# Design review: a minibinder for a Prevotellaceae NTF2 fold immunity protein

The binder covers an exposed strand of the target, the helix beside it, and nearby loops and charged sheet residues. The target is an NTF2 fold immunity protein domain-containing protein from Prevotellaceae, possibly a single domain of it. All structures and binding outcomes here are computed, not measured.

Target sequence: MDKIEIAKNRLSNFIKAMNSWEKECNKIEEEDIDETEQFRLQKQMLTDIFSEYCTERKRQNGRPNTISYGAEGSFEYDPEEERIINTNECENKVLITTKREKPMQEEFIYTLLWKGGNWLLDSKKRYSRWKNKWEVVSL

Starting binder, 94 residues: GRAEIERRLEVVAADIAAGTEAEGLPPVRHSVFSHDDFNDRGEPVIVYNVVFKAVVNGYGQHHRFFADNPEDLLSDDAVEHMFEAVLDKVRRRA

In silico complex, binder last:
């Protein structure tokens, strides 16, 4: 399996992990668990995902240093809706473009870096149709 | 102290929620609390939380900001980032 296919698999697995995390967050919220325990469970799982899949960039204004998730029908990550439509490789960097149709049309570009023998997610952009440009968003 | 920090965060959260309402967007519920915890070095800390919840066109959204240093939530830059993050979530669903 070449390095591009490995990068695509890393992104797909990250999307699956984040989707599972969002589903678990909703389940925890519905179980009326103490707010402190909710926080600790949600943060630990999220931190574990970022530790495995992402670069060690400080993300003070985003996940895993914030907790943000949607409910059924509006998950921020959904492996059944988001598909890879393009890849572009440059040196030790891969840009993977994705598209999703539901709940609304969105396009993303993920930047992955080859570090320590792994493709790691470094950043994400979302296309703004209103501004006609790509904007950096949190992972 | 701890109680005063929470009171100041309640004001911040209320201002953000009022700001989303002033934009003509659906109401955003908010809450503030704190708890004892440990940082990455195993040192005891207090973690402050500001939580926003909204239902927009039937879609639920949850956003929790947290820090053990209160200025990471109370500074003008922090408040602006929280407001922009909340607005982004609500507007995309409206």
């Amino acid at each position: 399996m070449d390095k591009i296919e490995i990068a695509k698999n890393r992104l797909s697995n990250f999307i699956k992990a984040m989707n599972s995390w969002e589903k678990e967050c909703n389940k925890i919220e519905e179980e009326d668990i103490d707010e402190t325990e909710q926080f600790r469970l949600q943060k630990q799982m999220l931190t574990d995902i970022f530790s495995e899949y992402c670069t060690e960039r400080k993300r003070q204004n985003g996940r895993p240093n914030t907790i943000s998730y949607g409910a059924e029908g509006s998950f921020e990550y959904d492996p059944e809706e988001e598909r890879i439509i393009n890849t572009n490789e440059c040196e030790n960097k891969v840009l993977i473009t994705t598209k999703r149709e539901k709940p609304m049309q969105e396009e993303f570009i993920y930047t992955l870096l080859w570090k320590g023998g792994n493709w790691l997610l470094d950043s994400k952009k979302r296309y703004s149709r209103w501004k006609n440009k790509w904007e950096v968003v949190s992972l | 102290g701890r109680a005063e920090i929470e009171r100041r965060l309640e004001v911040v959260a209320a201002d953000i929620a009022a700001g989303t309402e002033a934009e003509g967007l659906p109401p955003v519920r908010h809450s503030v609390f704190s708890h004892d915890d440990f940082n990455d070095r195993g040192e005891p800390v207090i973690v402050y939380n500001v939580v926003f919840k909204a239902v927009v066109n039937g879609y639920g959204q949850h956003h929790r900001f947290f820090a053990d240093n209160p200025e990471d939530l109370l500074s003008d830059d922090a408040v602006e980032h929280m407001f922009e993050a909340v607005l982004d979530k609500v507007r995309r669903r409206a």

The binder's third strand pairs with the target through backbone hydrogen bonds from G60, H62 and R64 to target A71, Y69 and I67. Its first strand meets the target helix around E35, F39 and R40, while its third helix reaches target N61, E76, M104, E106 and R126. Each variant changes the binder and is compared with the baseline, the best design up to that point.

## 1. F66H

F66H scores far below the baseline. On the binder's third strand, F66 lies against target F39, K43, N65, T66 and I67. Histidine keeps most of these neighbours and adds hydrogen bonds to K43 and the N65 backbone, but loses I67. Binder D36 and R64 also lose their bonds to target R40 and E35. The new polar contacts apparently cannot replace a larger nonpolar ring.

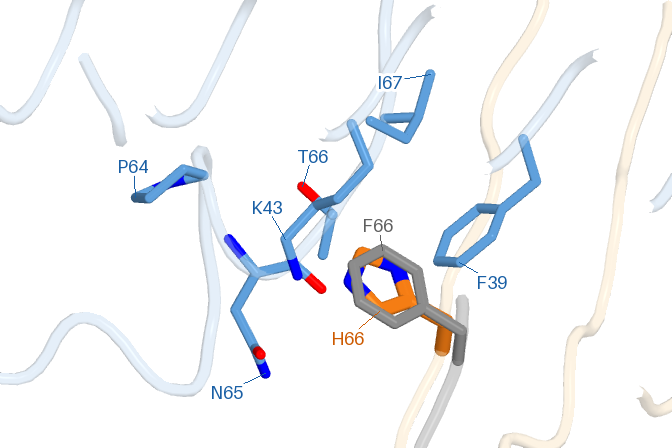
F66H, with the old side chain gray, the new one orange, and target F39, K43, N65, T66 and I67 blue. The close-ups each come from a single predicted structure, whose polar contacts are dashed; the description keeps to bonds found in a majority of the models.

## 2. H81T

H81T is predicted to be harmless but brings no gain, so it is not kept. Both histidine and threonine at this third-helix position rest against target N61, suggesting that this loop contact does not need a ring.

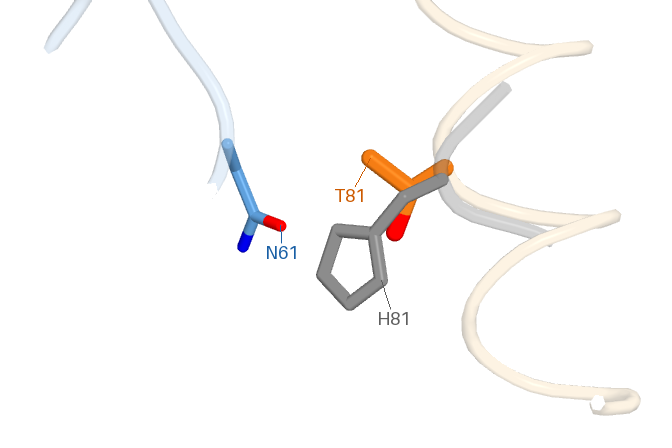
H81T beside target N61.

## 3. F66M and R92W

Together, F66M and R92W are predicted to diminish binding greatly. Methionine only grazes target N65, giving up the phenylalanine's broad contact. On the third helix, tryptophan meets target P103 and M104 but forfeits the arginine's salt bridge to E106. The binder shifts, and its K53 loses a salt bridge to target E29. This variant cannot apportion the damage between the changes.

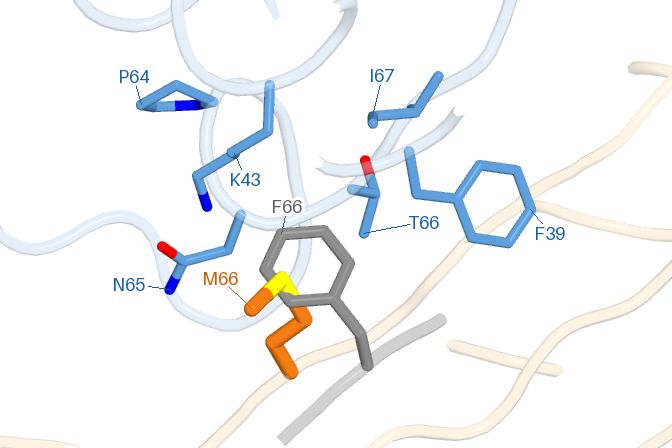
F66M with target F39, K43 and P64 through I67.

## 4. F66Q

By the score, F66Q is far inferior. Glutamine still touches target F39 and hydrogen bonds to K43, but leaves N65, T66 and I67. The binder's first strand loosens too, as H35 parts from target F39, and D36 and D37 lose their bonds to R40. As with histidine, a hydrogen bond seems a poor exchange for the phenyl ring's packing.

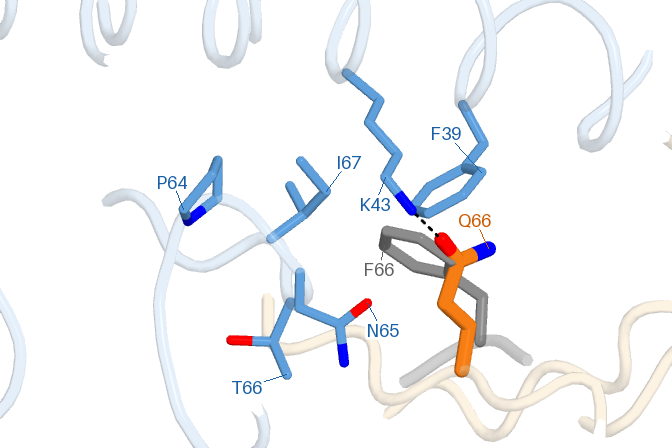
F66Q among target F39, K43, N65, T66 and I67.

## 5. R64H

R64H is predicted to boost binding and enters the baseline. Histidine preserves this third-strand position's backbone pairing with target I67 and its packing against F39 and I67. The salt bridge to target E35 disappears, while neighbouring binder H63 gains a hydrogen bond to target S68. A shorter, largely uncharged side chain may suit this nonpolar patch and let the strands settle together.

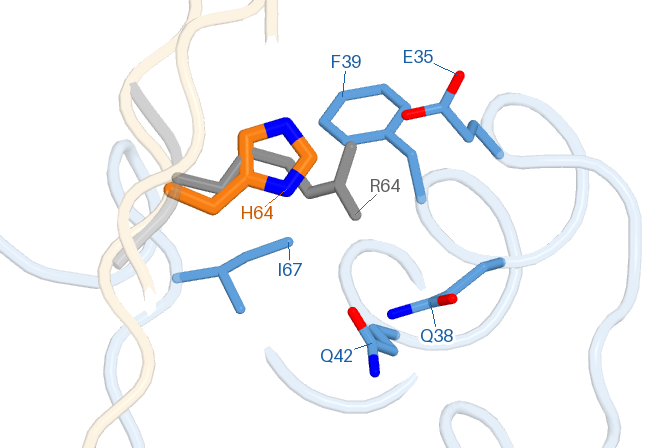
R64H with target E35, Q38, F39, Q42 and I67.

## 6. V47W and H63P

The variant carrying V47W and H63P scores below the baseline. On the second strand, tryptophan keeps the valine's contact with target F39 and extends to K43. Proline loses the histidine's hydrogen bond to target S68, and binder H62 loses its side-chain hydrogen bond to target Y69. Proline lacks a backbone NH and fits strands poorly, making it a plausible cause, though the tryptophan's effect is not separated.

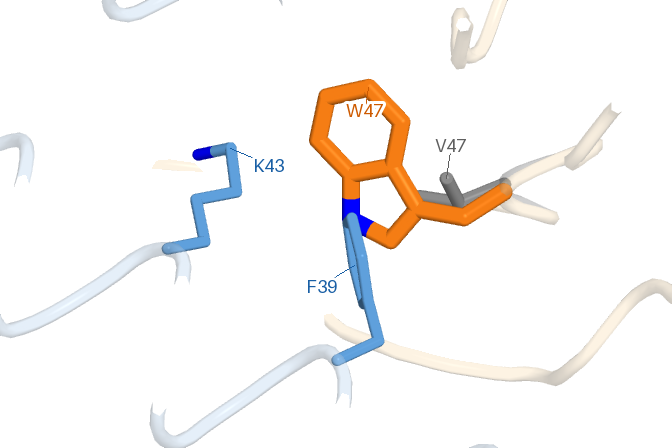
V47W beside target F39 and K43.

## 7. H62Y and R93L

Combining H62Y with R93L is predicted to be helpful, and both are carried forward. Tyrosine retains backbone pairing and packing with target Y69, while its longer side chain reaches E29 and I67 and hydrogen bonds to Q38. Binder R93 has no stable partner in the baseline, whereas leucine settles against the nonpolar target residues P103 and M104. Either gain, or both, could outweigh the lost bonds from binder H63 to target S68 and from binder K89 to target E76.

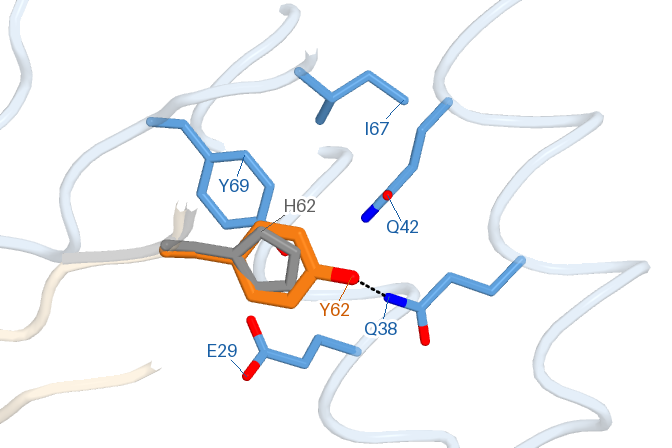
H62Y with target E29, Q38, Q42, I67 and Y69.

## 8. H63Q

H63Q is superior by the score and joins the baseline. The histidine now only brushes target I67 and S68, whereas glutamine hydrogen bonds to S68. Binder K89 also regains its salt bridge to target E76 and bonds to S68 and the Y69 backbone. The flexible amide probably helps organize a polar network linking the binder's strand and helix to the target strand.

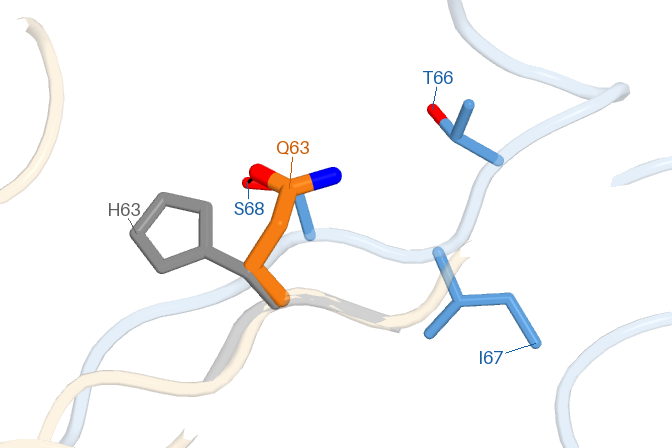
H63Q alongside target T66, I67 and S68.

## 9. G60K

G60K scores level with the baseline, which keeps its glycine. Either residue makes the same backbone hydrogen bond to target A71, and the lysine side chain finds no partner. Binder V47 loses contact with target F39 at no evident cost. Position 60 appears to contribute through its backbone.

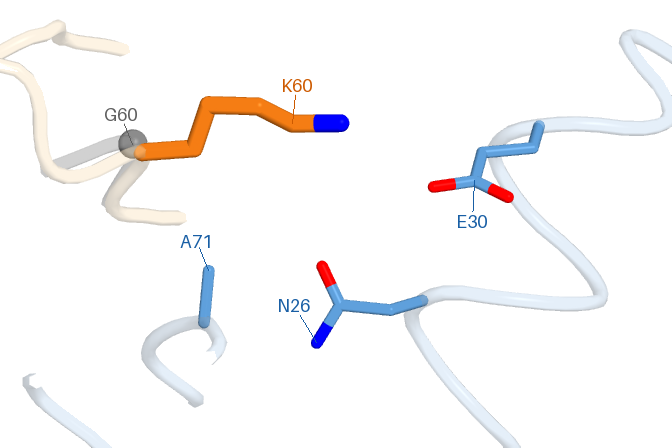
G60K with target N26, E30 and A71.

## 10. Y62M and F66L

The pair Y62M and F66L is predicted to be very harmful. Methionine keeps the backbone pairing and contact with target I67 and Y69, but loses E29 and the hydrogen bond to Q38. Of the phenylalanine's target neighbours, leucine retains only K43, and binder H35 and V47 also come away from target F39. Removing both rings probably leaves too little packed surface, although neither change is isolated.

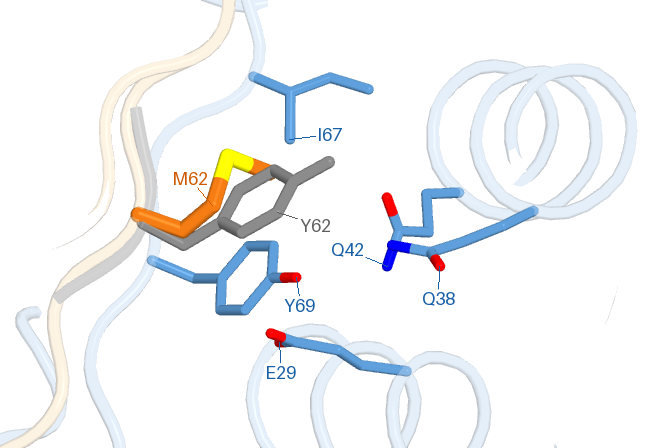
Y62M among target E29, Q38, Q42, I67 and Y69.

## 11. Y59L

Y59L leaves predicted binding about the same and is not adopted. Leucine covers target loop residues G73 and S74 as tyrosine does, so this third-strand contact seems to need neither the ring nor its hydroxyl.

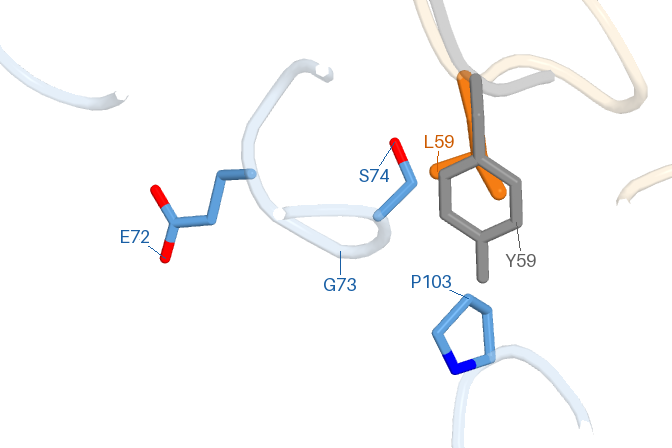
Y59L with target E72, G73, S74 and P103.

## 12. F66M

On its own, F66M is predicted to diminish binding. Methionine reaches target F39, N65, T66 and I67 but misses K43, and binder V47 loses target F39. A flexible nonpolar chain appears to be an incomplete substitute for a flat ring. The penalty is smaller than when paired with R92W, but the baselines differ, so the gap cannot simply be assigned to tryptophan.

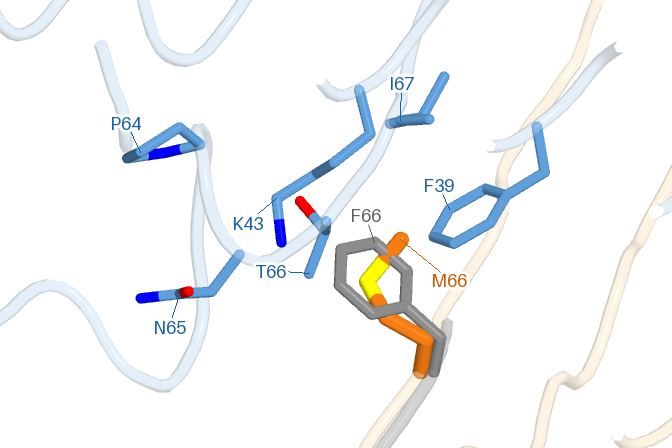
F66M beside target F39, K43, N65, T66 and I67.

## 13. K89W

K89W is inferior by the score. From the third helix, lysine bonds to target S68, the Y69 backbone and E76, whereas tryptophan makes no lasting contact. Binder Q61 and Q63 also lose their hydrogen bonds to target S74 and S68, though binder G60 gains one to S74. This polar, acidic site likely suits a flexible, positively charged donor better than a bulky ring.

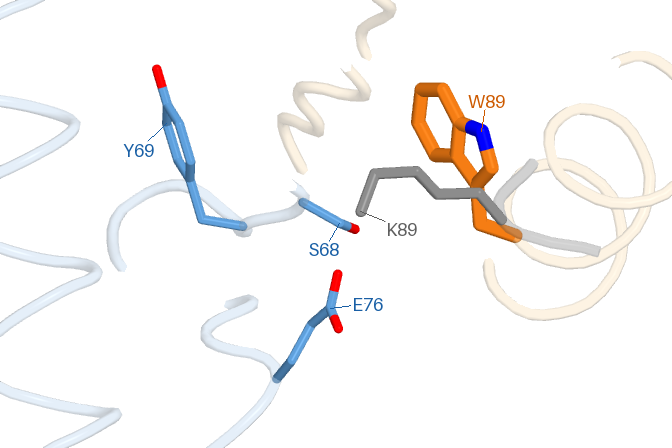
K89W with target S68, Y69 and E76.

## 14. D37Q

D37Q is predicted to be harmless, and the baseline stands. The first-strand aspartate forms a salt bridge with target R40, while glutamine merely skims F39. The bridge seems to add little, perhaps because water competes well for both charges.

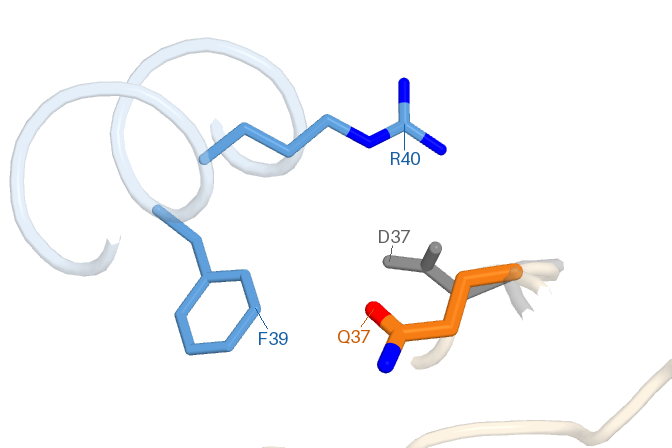
D37Q near target F39 and R40.

## 15. S31K

With S31K the design scores about the same, and the change is not kept. Serine at this first-strand position has no consistent target contact, while lysine reaches target E35 to form a salt bridge. Adding a charge pair along the target helix appears to matter as little as removing the one at binder D37.

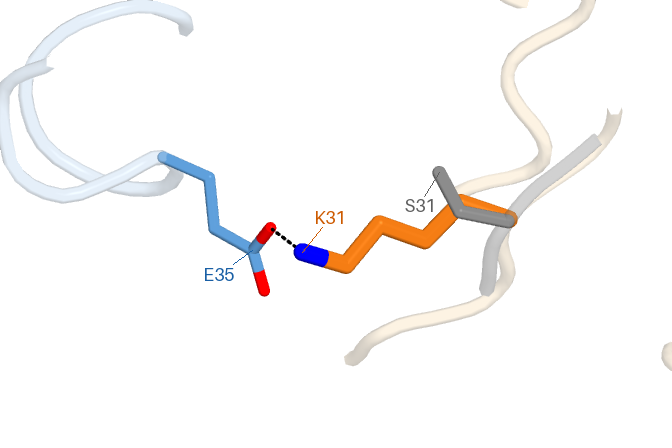
S31K beside target E35.

## 16. D88S

D88S is neither superior nor inferior by the score, so aspartate stays. Serine gives up the third helix's salt bridge to target R126. Meanwhile, binder R92 gains contacts with target E76 and the S74 backbone, and binder Y59 with target E72. These may compensate, or the bridge may be worth little.

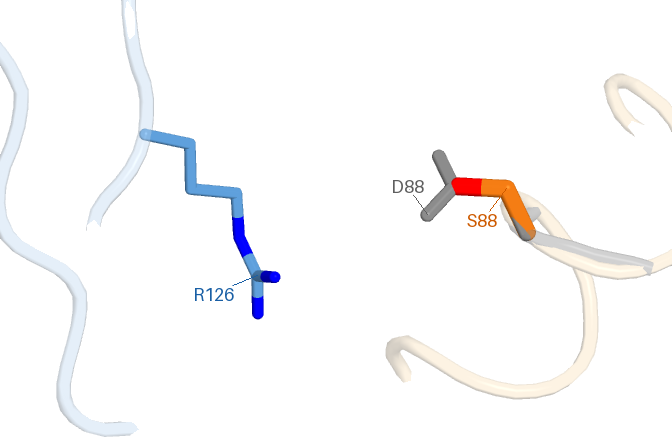
D88S near target R126.

## 17. H64Q

H64Q is predicted to be neutral, leaving the baseline unchanged. Glutamine keeps the backbone bond and packing with target I67, although both it and binder V47 lose contact with target F39. The histidine ring therefore seems dispensable.

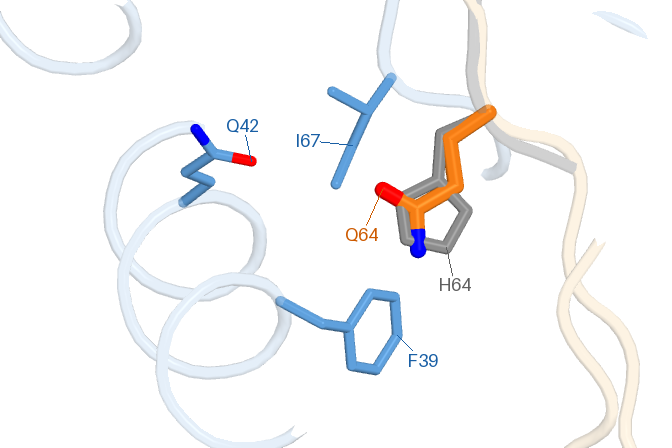
H64Q with target F39, Q42 and I67.

## 18. H64I

H64I scores on a par with the baseline and is not carried forward. Isoleucine holds the backbone bond and packing with target I67 but leaves F39, which binder N49 now touches. Binder Y62 loses its contacts with target Q38 and I67 without a net penalty. Since histidine, glutamine and isoleucine perform alike, the earlier gain at position 64 may owe more to removing arginine than to adding histidine.

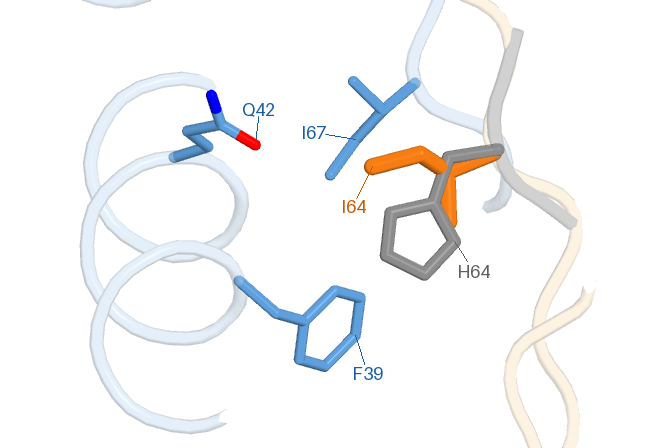
H64I alongside target F39, Q42 and I67.

## The resulting design

The best design carries R64H, H62Y, R93L and H63Q. It scores far above the start, and its interface is predicted with confidence.

Final binder: GRAEIERRLEVVAADIAAGTEAEGLPPVRHSVFSHDDFNDRGEPVIVYNVVFKAVVNGYGQYQHFFADNPEDLLSDDAVEHMFEAVLDKVRRLA

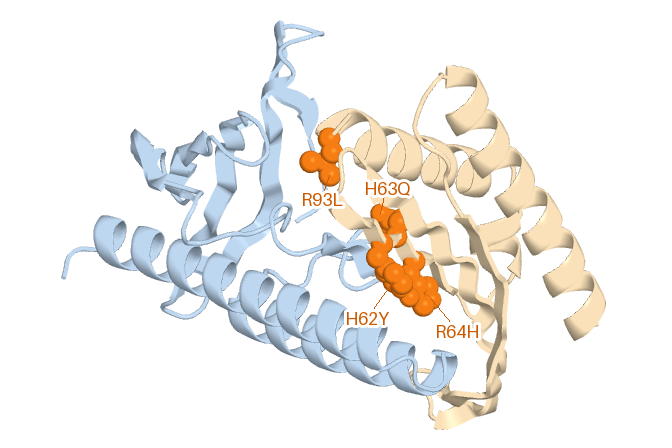
The final complex, with the target pale blue, the binder pale orange and the side chains changed by H62Y, H63Q, R64H and R93L as orange spheres.

## What this target wants from a binder

The predictions favor a strand whose backbone pairs with target I67, Y69 and A71, with phenylalanine at binder position 66 lying between target F39, K43 and N65 through I67. Every variant replacing that ring scores lower, and the polar replacements much lower. At binder position 64, histidine is preferred to arginine, with glutamine and isoleucine serving about as well.

They also favor polar side chains around target S68 and E76, supplied by binder Q63 and K89. Binder Y62, reaching toward the target helix, and L93, against the target loop at P103, are supported as a pair.

Binder positions 31, 37, 59, 60, 81 and 88 each tolerate the one substitution tried, and individual salt bridges to target E35, R40 or R126 show little predicted value. The changes to avoid are replacing binder F66 and putting a bulky aromatic in place of K89. Proline in the pairing strand, V47W, Y62M and R92W also merit caution, although each appears only alongside another change.